# Reshaping a nanobody against ribosomal RNA large subunit methyltransferase H

The starting design is a 115-residue nanobody that sits across a helix and a neighbouring strand of its target, ribosomal RNA large subunit methyltransferase H from Eubacteriales. Every structure and binding effect here is computed rather than measured.

Target sequence: MVKIKIVCVGKLKEDFYLKAQAEYVKMLGRFCDITVEELPDEPLSNVRGEKAELAVKEAEGKRILSKCEGFVIACDVAAKQLSSEEFAQKTDALMTDGNSTLCFVIGGSLGLSQEVLSRADMRLSVSKMTLPHRLFRIVLLEQVFRAFKIINHETYHK

Starting design: EVQLVESGGGLVQAGESLRLSCAASGSLSRILVMGWYRQPPGKQREGVAAITSDGSTDYAESVKGRFAISKANAKNTVYLQMNSLRPEDTAVYYCKVFDEYRGYWGQGTQVTVSS

A model of the two together, with the target as the first chain:
């Protein structure tokens, strides 16, 4: 059973996000060992300017790196987009190639540090549109679930 | 500092029933998902059943209609009622609990179904 690890910055604060995450974690349990690792974000209340924003990204990035394992996929809006079918094919190929852990990384509101992007084995964009990072986590879980439904030839994706 | 204690495993004949339980204790936040996995001899661990705090359930196709997952939220306890057991249900059964932040695994309990 492959391990799917979601390393993410910030907490889900809204009950509806927590319930949505729980639903996907439940449904994914048949296919993989799903783990969600929430990391503290940096306070943004007085962060102004590029240098200060870079320092926040770097601090969050070091926490992310401490939790990365296996094949690391950085979620980055500037990266290449895949269709649901392409993402399923890629996920299946990674598992067949002997990767026992696929580690998805989601940055905080300022995005990922260059150090995290350099560590990543692959970059993935789900959408060119900007999403709040908490909502993005839910979207990512849906896409991972959809990929497993496709891989296992179960009716879901149309 | 989180402990999951599984119980109820054992040796039974095909067609019989067992009830597994798992109690979670320690420094947990609110539990959102509880579930059961199993590892058959010489095979990879596989998901069996899961339940959310709101009572939504999911089952592996191979156990649907025979196994029933339930919970006691006040006790942080999940149960697996296993009916009409078959030799292929022989496995180490693991409890998994997911709170608001992370998942935790139990140590496992052996279930052996003889023909």

Numbering runs sequentially along each chain, without an antibody scheme. In the binder's CDR1 loop, Arg30 forms a salt bridge with target Asp15, while Leu32 and Val33 rest on the helix. CDR2 gathers around target Lys26. In CDR3, Lys96 pairs with target Asp33, Phe98 covers target Val25, and Tyr101 meets target Lys11.

## 1. D58W

Q: Is the D58W mutant an upgrade or a downgrade?

A: A large predicted downgrade. Asp58 in CDR2 lies against target Lys26 and forms a salt bridge with target Arg30. Tryptophan yields no reliable pose, perhaps because it removes the charge that suits this basic patch.

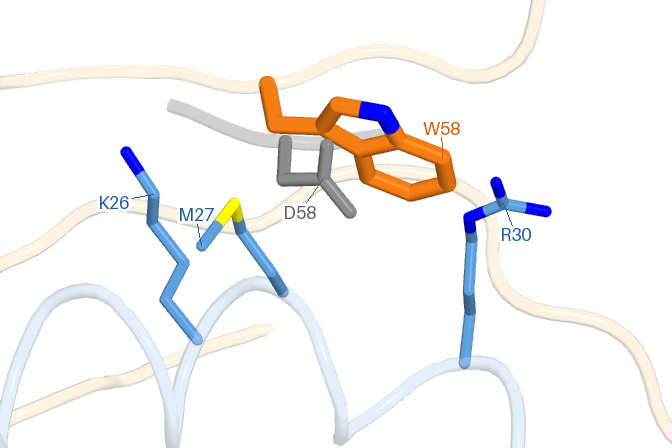
D58W near target Lys26, Met27 and Arg30, with the old side chain gray, the new one orange and target residues blue. Throughout, dashed lines are the polar contacts of just the one model drawn; a bond that most other predictions lack is treated as absent in the text.

## 2. T52Y

Q: Would T52Y be a step backward?

A: Yes, predicted binding worsens sharply. Thr52 in CDR2 rests against target Lys26, and with tyrosine the binder cannot be placed with confidence. The ring may need more room than is available.

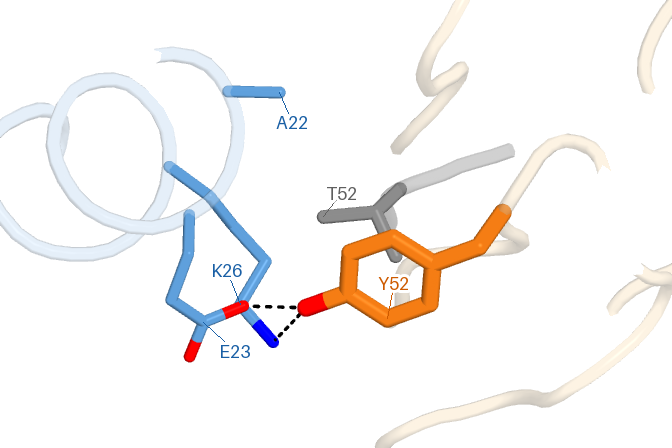
T52Y beside target Ala22, Glu23 and Lys26.

## 3. T52H

Q: If the binder carried T52H, would binding get stronger?

A: No, it is predicted to weaken greatly. Threonine's contact with target Lys26 again gives way to an uncertain pose. Two different rings faring alike suggests a size limit.

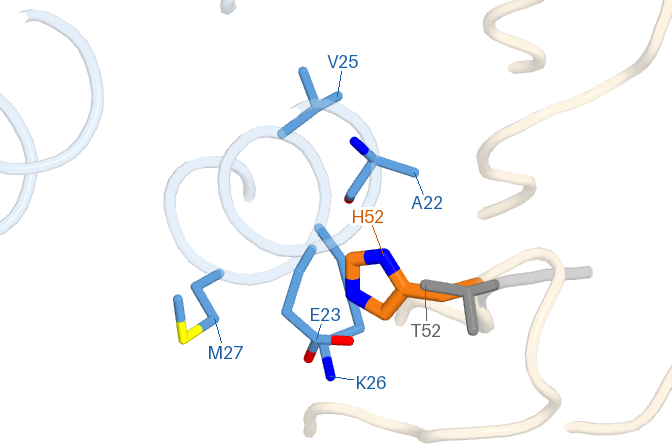
T52H laid onto the earlier pose, near target Ala22, Glu23 and Lys26.

## 4. R102F

Q: What happens when the binder carries R102F?

A: Modelled binding deteriorates badly, so the starting design remains the running best. Arg102 in CDR3 only grazes target Val36, yet phenylalanine leaves no dependable pose. So light a contact does not explain the loss.

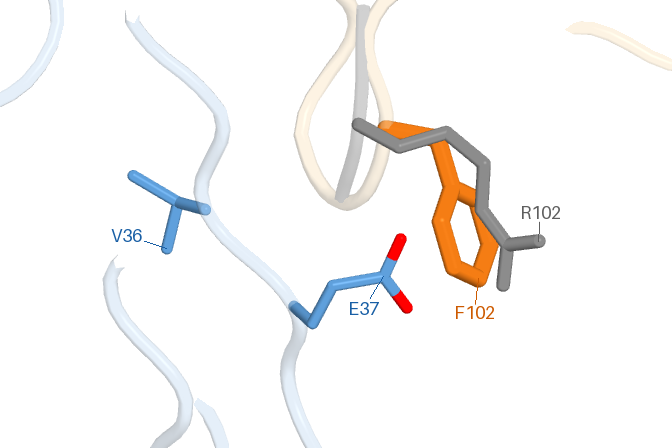
R102F beside target Val36 and Glu37.

## 5. Y101R

Q: Gain, loss or no change from Y101R?

A: A predicted gain, and this mutant becomes the running best. Tyr101 in CDR3 leans on target Lys11, whereas arginine brushes target Val36, Glu37 and Glu38. Its positive charge plausibly suits those glutamates.

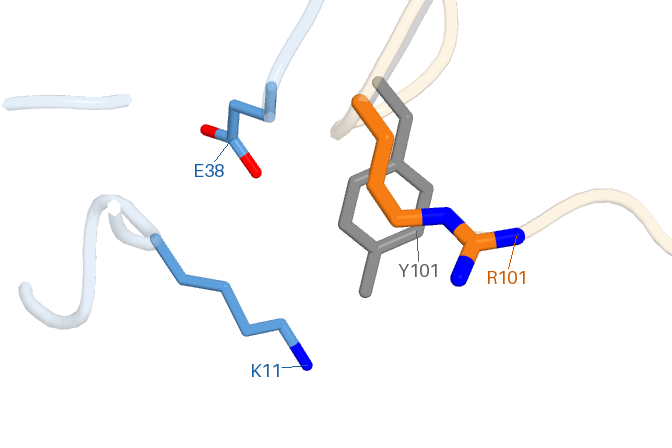
Y101R with target Lys11 and Glu38.

## 6. L32H/F98N/E100Q

Q: If L32H/F98N/E100Q were made, would binding suffer?

A: No, it is predicted to improve, and all three swaps carry forward. In CDR1, His32 keeps leucine's contact with target Leu18 and adds Ala22. In CDR3, Asn98 retains target Val25 but gives up phenylalanine's contacts with Gln21 and Val36.

Where binder Glu100 lies against target Leu18, Gln100 reaches target Lys11 and hydrogen-bonds to Glu38 and the Leu12 backbone. Elsewhere, target Glu23 gains a contact with binder Thr52 but sits near the like-charged binder Asp54. The new hydrogen bonds may help, though no single swap can take the credit.

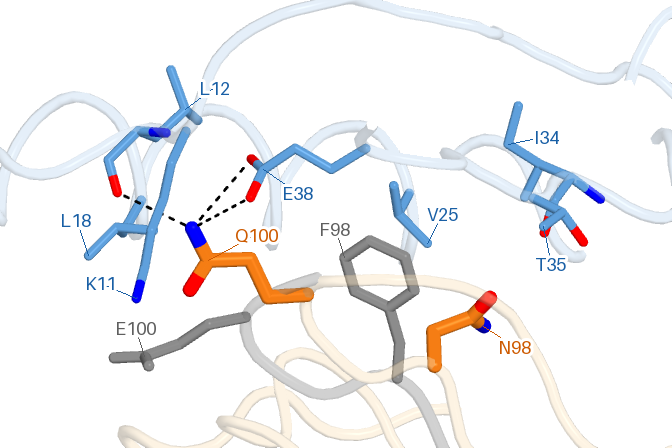
F98N/E100Q with target residues including Lys11, Leu12, Val25 and Glu38.

## 7. R101Y

Q: Is R101Y an upgrade or a downgrade?

A: A predicted downgrade. Binder Arg101 now shares a backbone-to-backbone hydrogen bond with target Glu38. Tyrosine merely rests against that residue, and binder Gln100 loses its bond to target Leu12. Arginine may help hold this stretch of CDR3 in place.

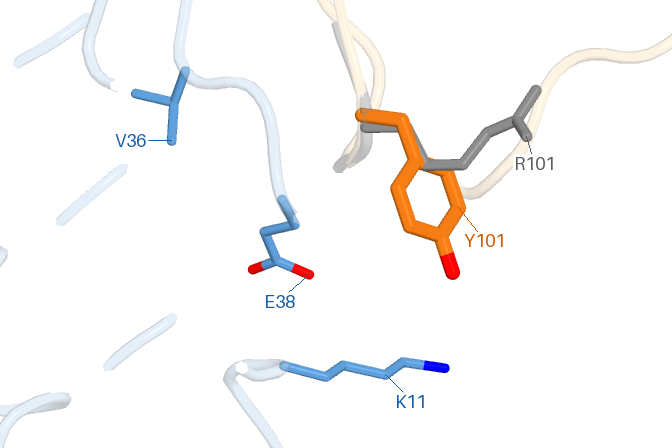
R101Y near target Lys11, Val36 and Glu38.

## 8. G103S

Q: Would G103S set the binder back?

A: No, the prediction is more like standing still, and the swap is not kept. Gly103 in CDR3 grazes target Thr35, while serine hydrogen-bonds to target Asp33. That gain may be offset as binder Ala50, Gln100 and Arg101 lose interactions with target Lys26, Lys11 and Glu38, respectively.

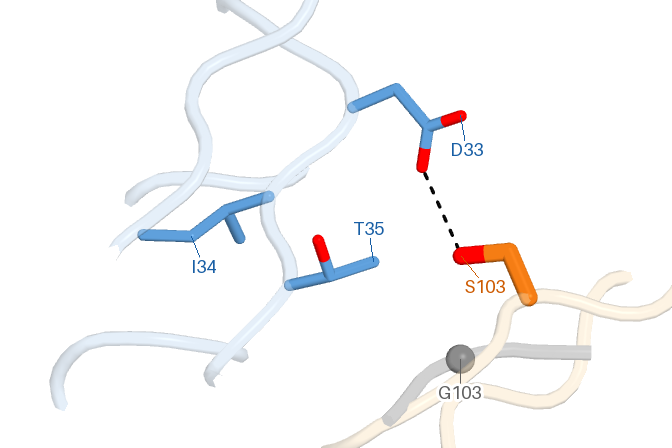
G103S beside target Asp33, Ile34 and Thr35.

## 9. D58G

Q: Would binding get stronger with D58G?

A: No, it is expected to become far weaker. Glycine removes the CDR2 side chain that meets target Lys26 and Arg30, and no trustworthy pose emerges. Since tiny and bulky replacements both fare badly, aspartate's own chemistry probably matters.

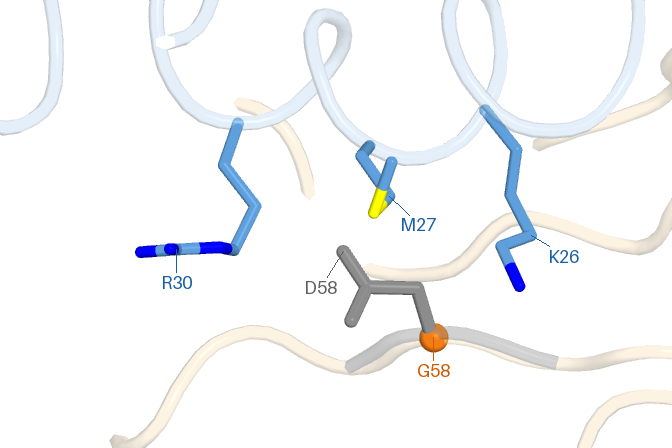
D58G laid onto the earlier pose, near target Lys26, Met27 and Arg30.

## 10. N98R

Q: What becomes of binding with N98R?

A: It deteriorates steeply in the prediction. Binder Asn98 sits against target Val25, while the arginine mutant has no reliable placement. A long, charged side chain may be hard to accommodate here.

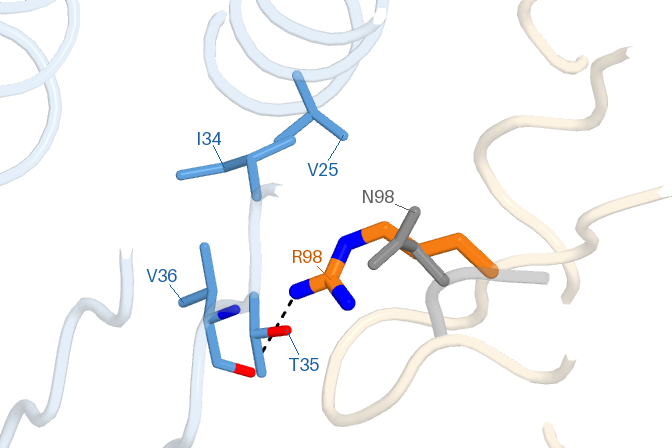
N98R with target Val25, Ile34, Thr35 and Val36.

## 11. N98V

Q: Gain, loss or no change from N98V?

A: A predicted loss. Valine keeps asparagine's contact with target Val25, but the backbone bond between binder Arg101 and target Glu38 disappears. A compact polar residue may support the loop better than a branched, greasy one.

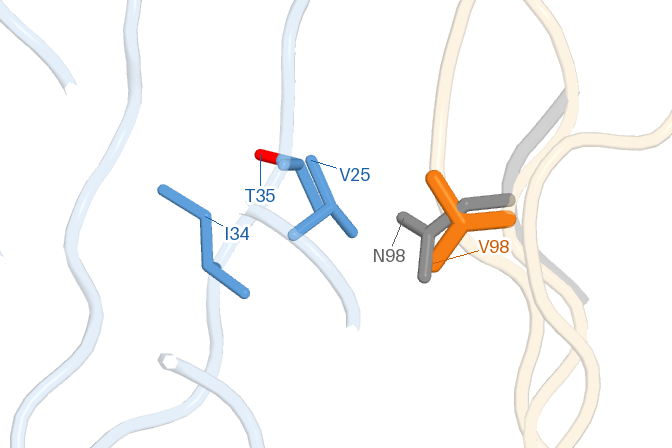
N98V with target Val25, Ile34 and Thr35.

## 12. T57Y

Q: Would binding suffer with T57Y?

A: No, it is predicted to hold steady, and the running best is unchanged. Threonine and tyrosine both only skim target Lys26, suggesting that this CDR2 side chain contributes little.

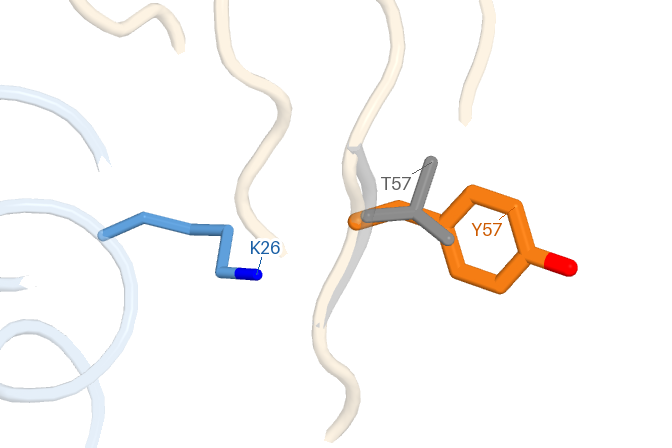
T57Y near target Lys26.

## 13. G103I

Q: Is the G103I mutant an upgrade or a downgrade?

A: A predicted upgrade, making it the running best. Where glycine hardly reaches target Thr35, isoleucine lies against both Asp33 and Thr35, plausibly filling space along the strand.

The pose also shifts. Binder Ile31 meets target Leu18, and binder Asn98 and Gln100 hydrogen-bond to the target's Ile34 backbone and Gln21, respectively. In exchange, binder Tyr37 and Gln44 release target Met1, and binder Thr52 leaves target Glu23.

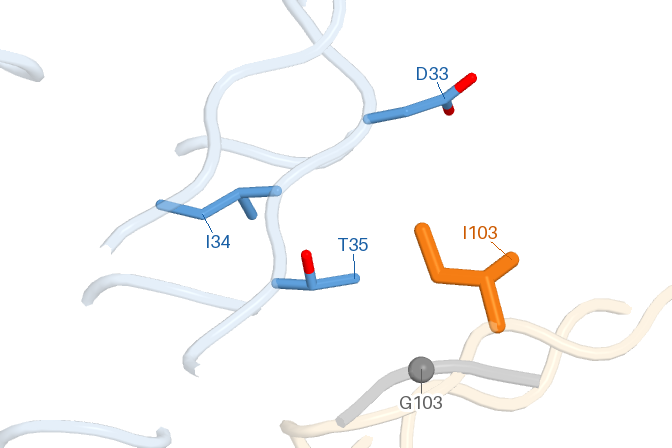
G103I beside target Asp33, Ile34 and Thr35.

## 14. R30E/R101Y/I103A

Q: Would R30E/R101Y/I103A be a step backward?

A: Yes, modelled binding worsens greatly. Binder Arg30's salt bridge to target Asp15 vanishes, and glutamate finds no lasting partner. Binder Arg101 by now pairs with target Glu37, despite the like charge of target Lys67 nearby, whereas tyrosine makes only glancing contacts. Alanine scarcely reaches target Thr35 and loses Asp33.

Binder Ile31 and Gln100 also let go of target Leu18 and Gln21, although contacts with target Met1 and Arg30 return. The blame cannot be divided among the swaps.

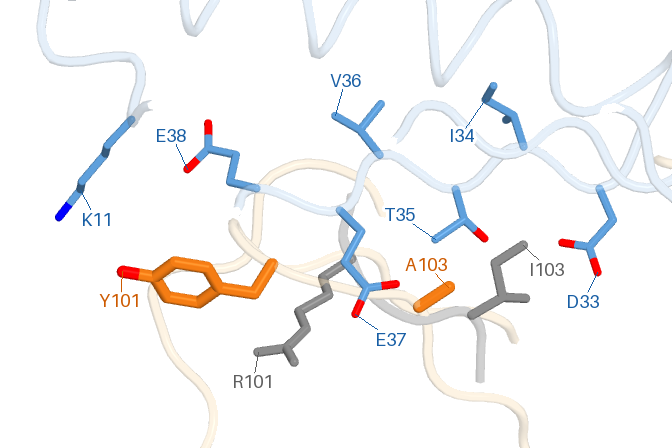
R101Y/I103A with target Lys11 and Asp33 through Glu38.

## 15. H32L

Q: If the binder carried H32L, would binding strengthen?

A: No, predicted binding stays about the same, and histidine is retained. Binder His32 has no stable contact in the running best, while leucine reaches target Ala22 and Val25. Other changes may cancel out: binder Asp58 gains a salt bridge to target Lys26, for example, but binder Arg30 loses its bridge to target Asp15.

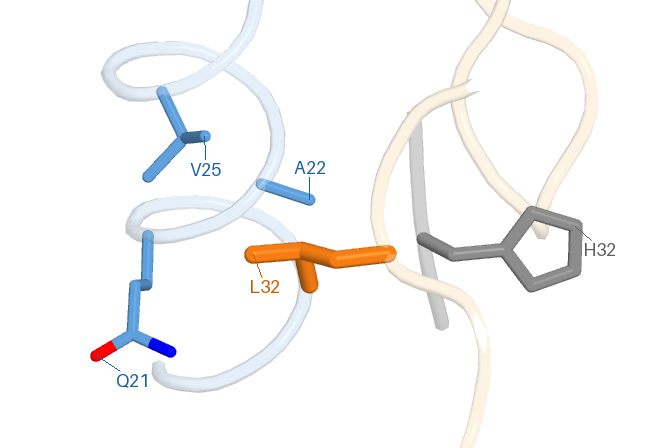
H32L near target Gln21, Ala22 and Val25.

## 16. A50P

Q: What happens to binding with A50P?

A: It is expected to deteriorate. Alanine and proline both touch target Lys26 from CDR2, but binder Lys96 loses its salt bridge to target Asp33. Proline's constrained backbone may disturb the fit.

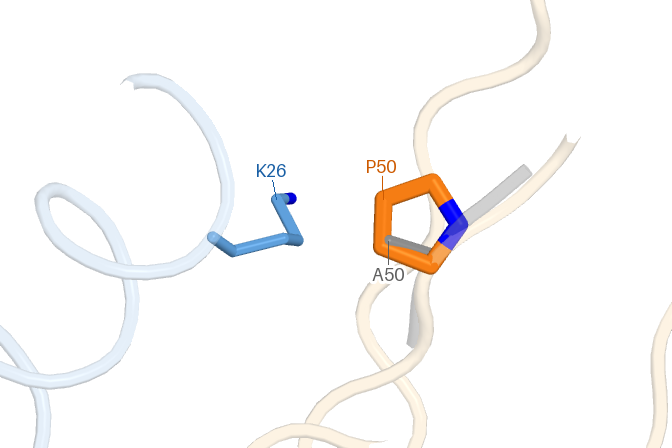
A50P beside target Lys26.

## 17. A50Y

Q: Gain, loss or no change from A50Y?

A: A large predicted loss. Tyrosine extends alanine's contact with target Lys26 to Gly29 and Arg30. Binder Gln100 gains target Ala22, while binder Arg101 no longer lies against target Glu37. These contacts do not readily explain so large a drop, though crowding is possible.

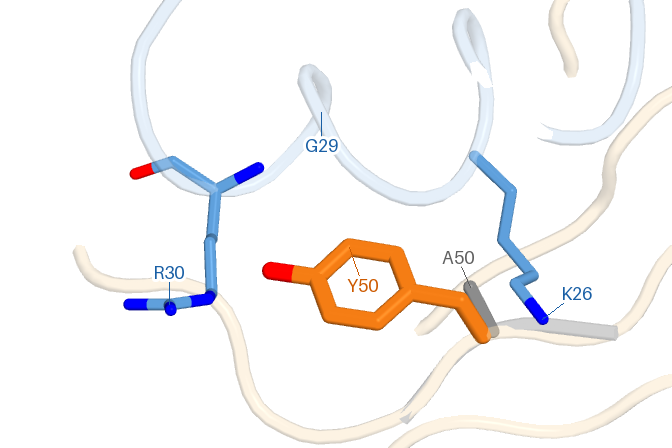
A50Y with target Lys26, Gly29 and Arg30.

## 18. T52V/D58Y/I103M

Q: If T52V/D58Y/I103M were made, would binding suffer?

A: Yes, predicted binding suffers severely. Binder Thr52 and Asp58 flank target Lys26, and binder Ile103 covers the strand, but the mutant has no credible pose. Losing Asp58 is a reasonable suspect, although the swaps are not separated here.

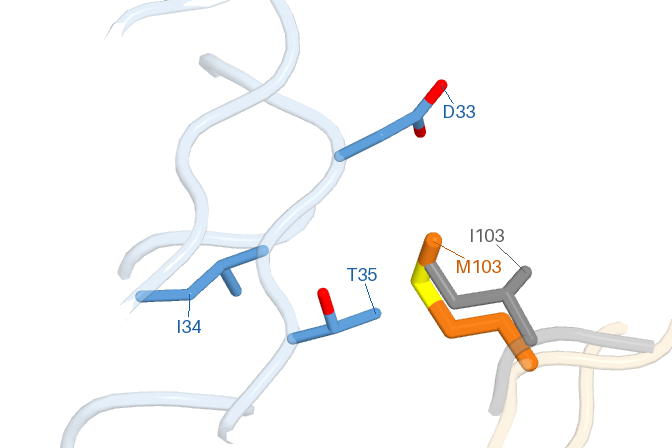
I103M laid onto the earlier pose, near target Asp33, Ile34 and Thr35.

## The final design

The overall best is mutant 13, which carries L32H/F98N/E100Q/Y101R/G103I. It is predicted to bind far better than the start, with a confidently modelled interface.

Final sequence: EVQLVESGGGLVQAGESLRLSCAASGSLSRIHVMGWYRQPPGKQREGVAAITSDGSTDYAESVKGRFAISKANAKNTVYLQMNSLRPEDTAVYYCKVNDQRRIYWGQGTQVTVSS

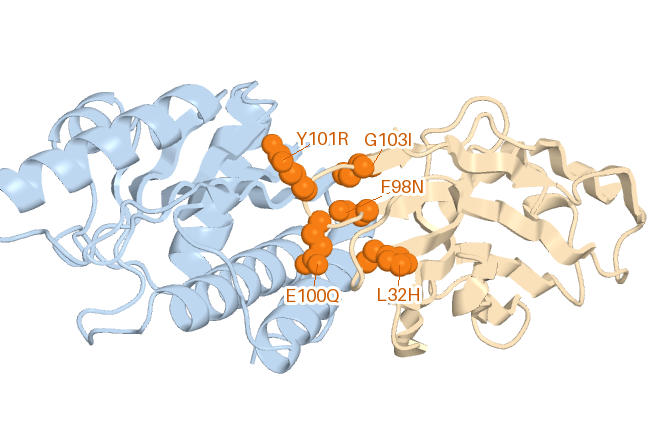
The whole final complex, with the target pale blue, the binder pale orange and side chains that differ from the start as orange spheres.

## What this target wants

Along the target's helix, the predictions favor compact CDR2 residues around Lys26: Ala50, Thr52, a hydrogen-bonding Ser56 and an acidic Asp58, although the final pose lacks Asp58's earlier salt bridge. CDR1 adds a positive Arg30 for target Asp15, with hydrophobic Ile31 and Val33 against the helix.

Along the strand, they favor positive Lys96 and Arg101 opposite target Asp33 and Glu37, a small polar Asn98 bonding to the target's backbone, and a space-filling Ile103. Binder Gln100 bonds to target Gln21 and the Val36 backbone, though its separate contribution is untested.

Binder positions 32 and 57 tolerate the swaps tried. The predictions argue against rings at 50 or 52, replacing Asp58, arginine or valine at 98, tyrosine at 101 and phenylalanine at 102.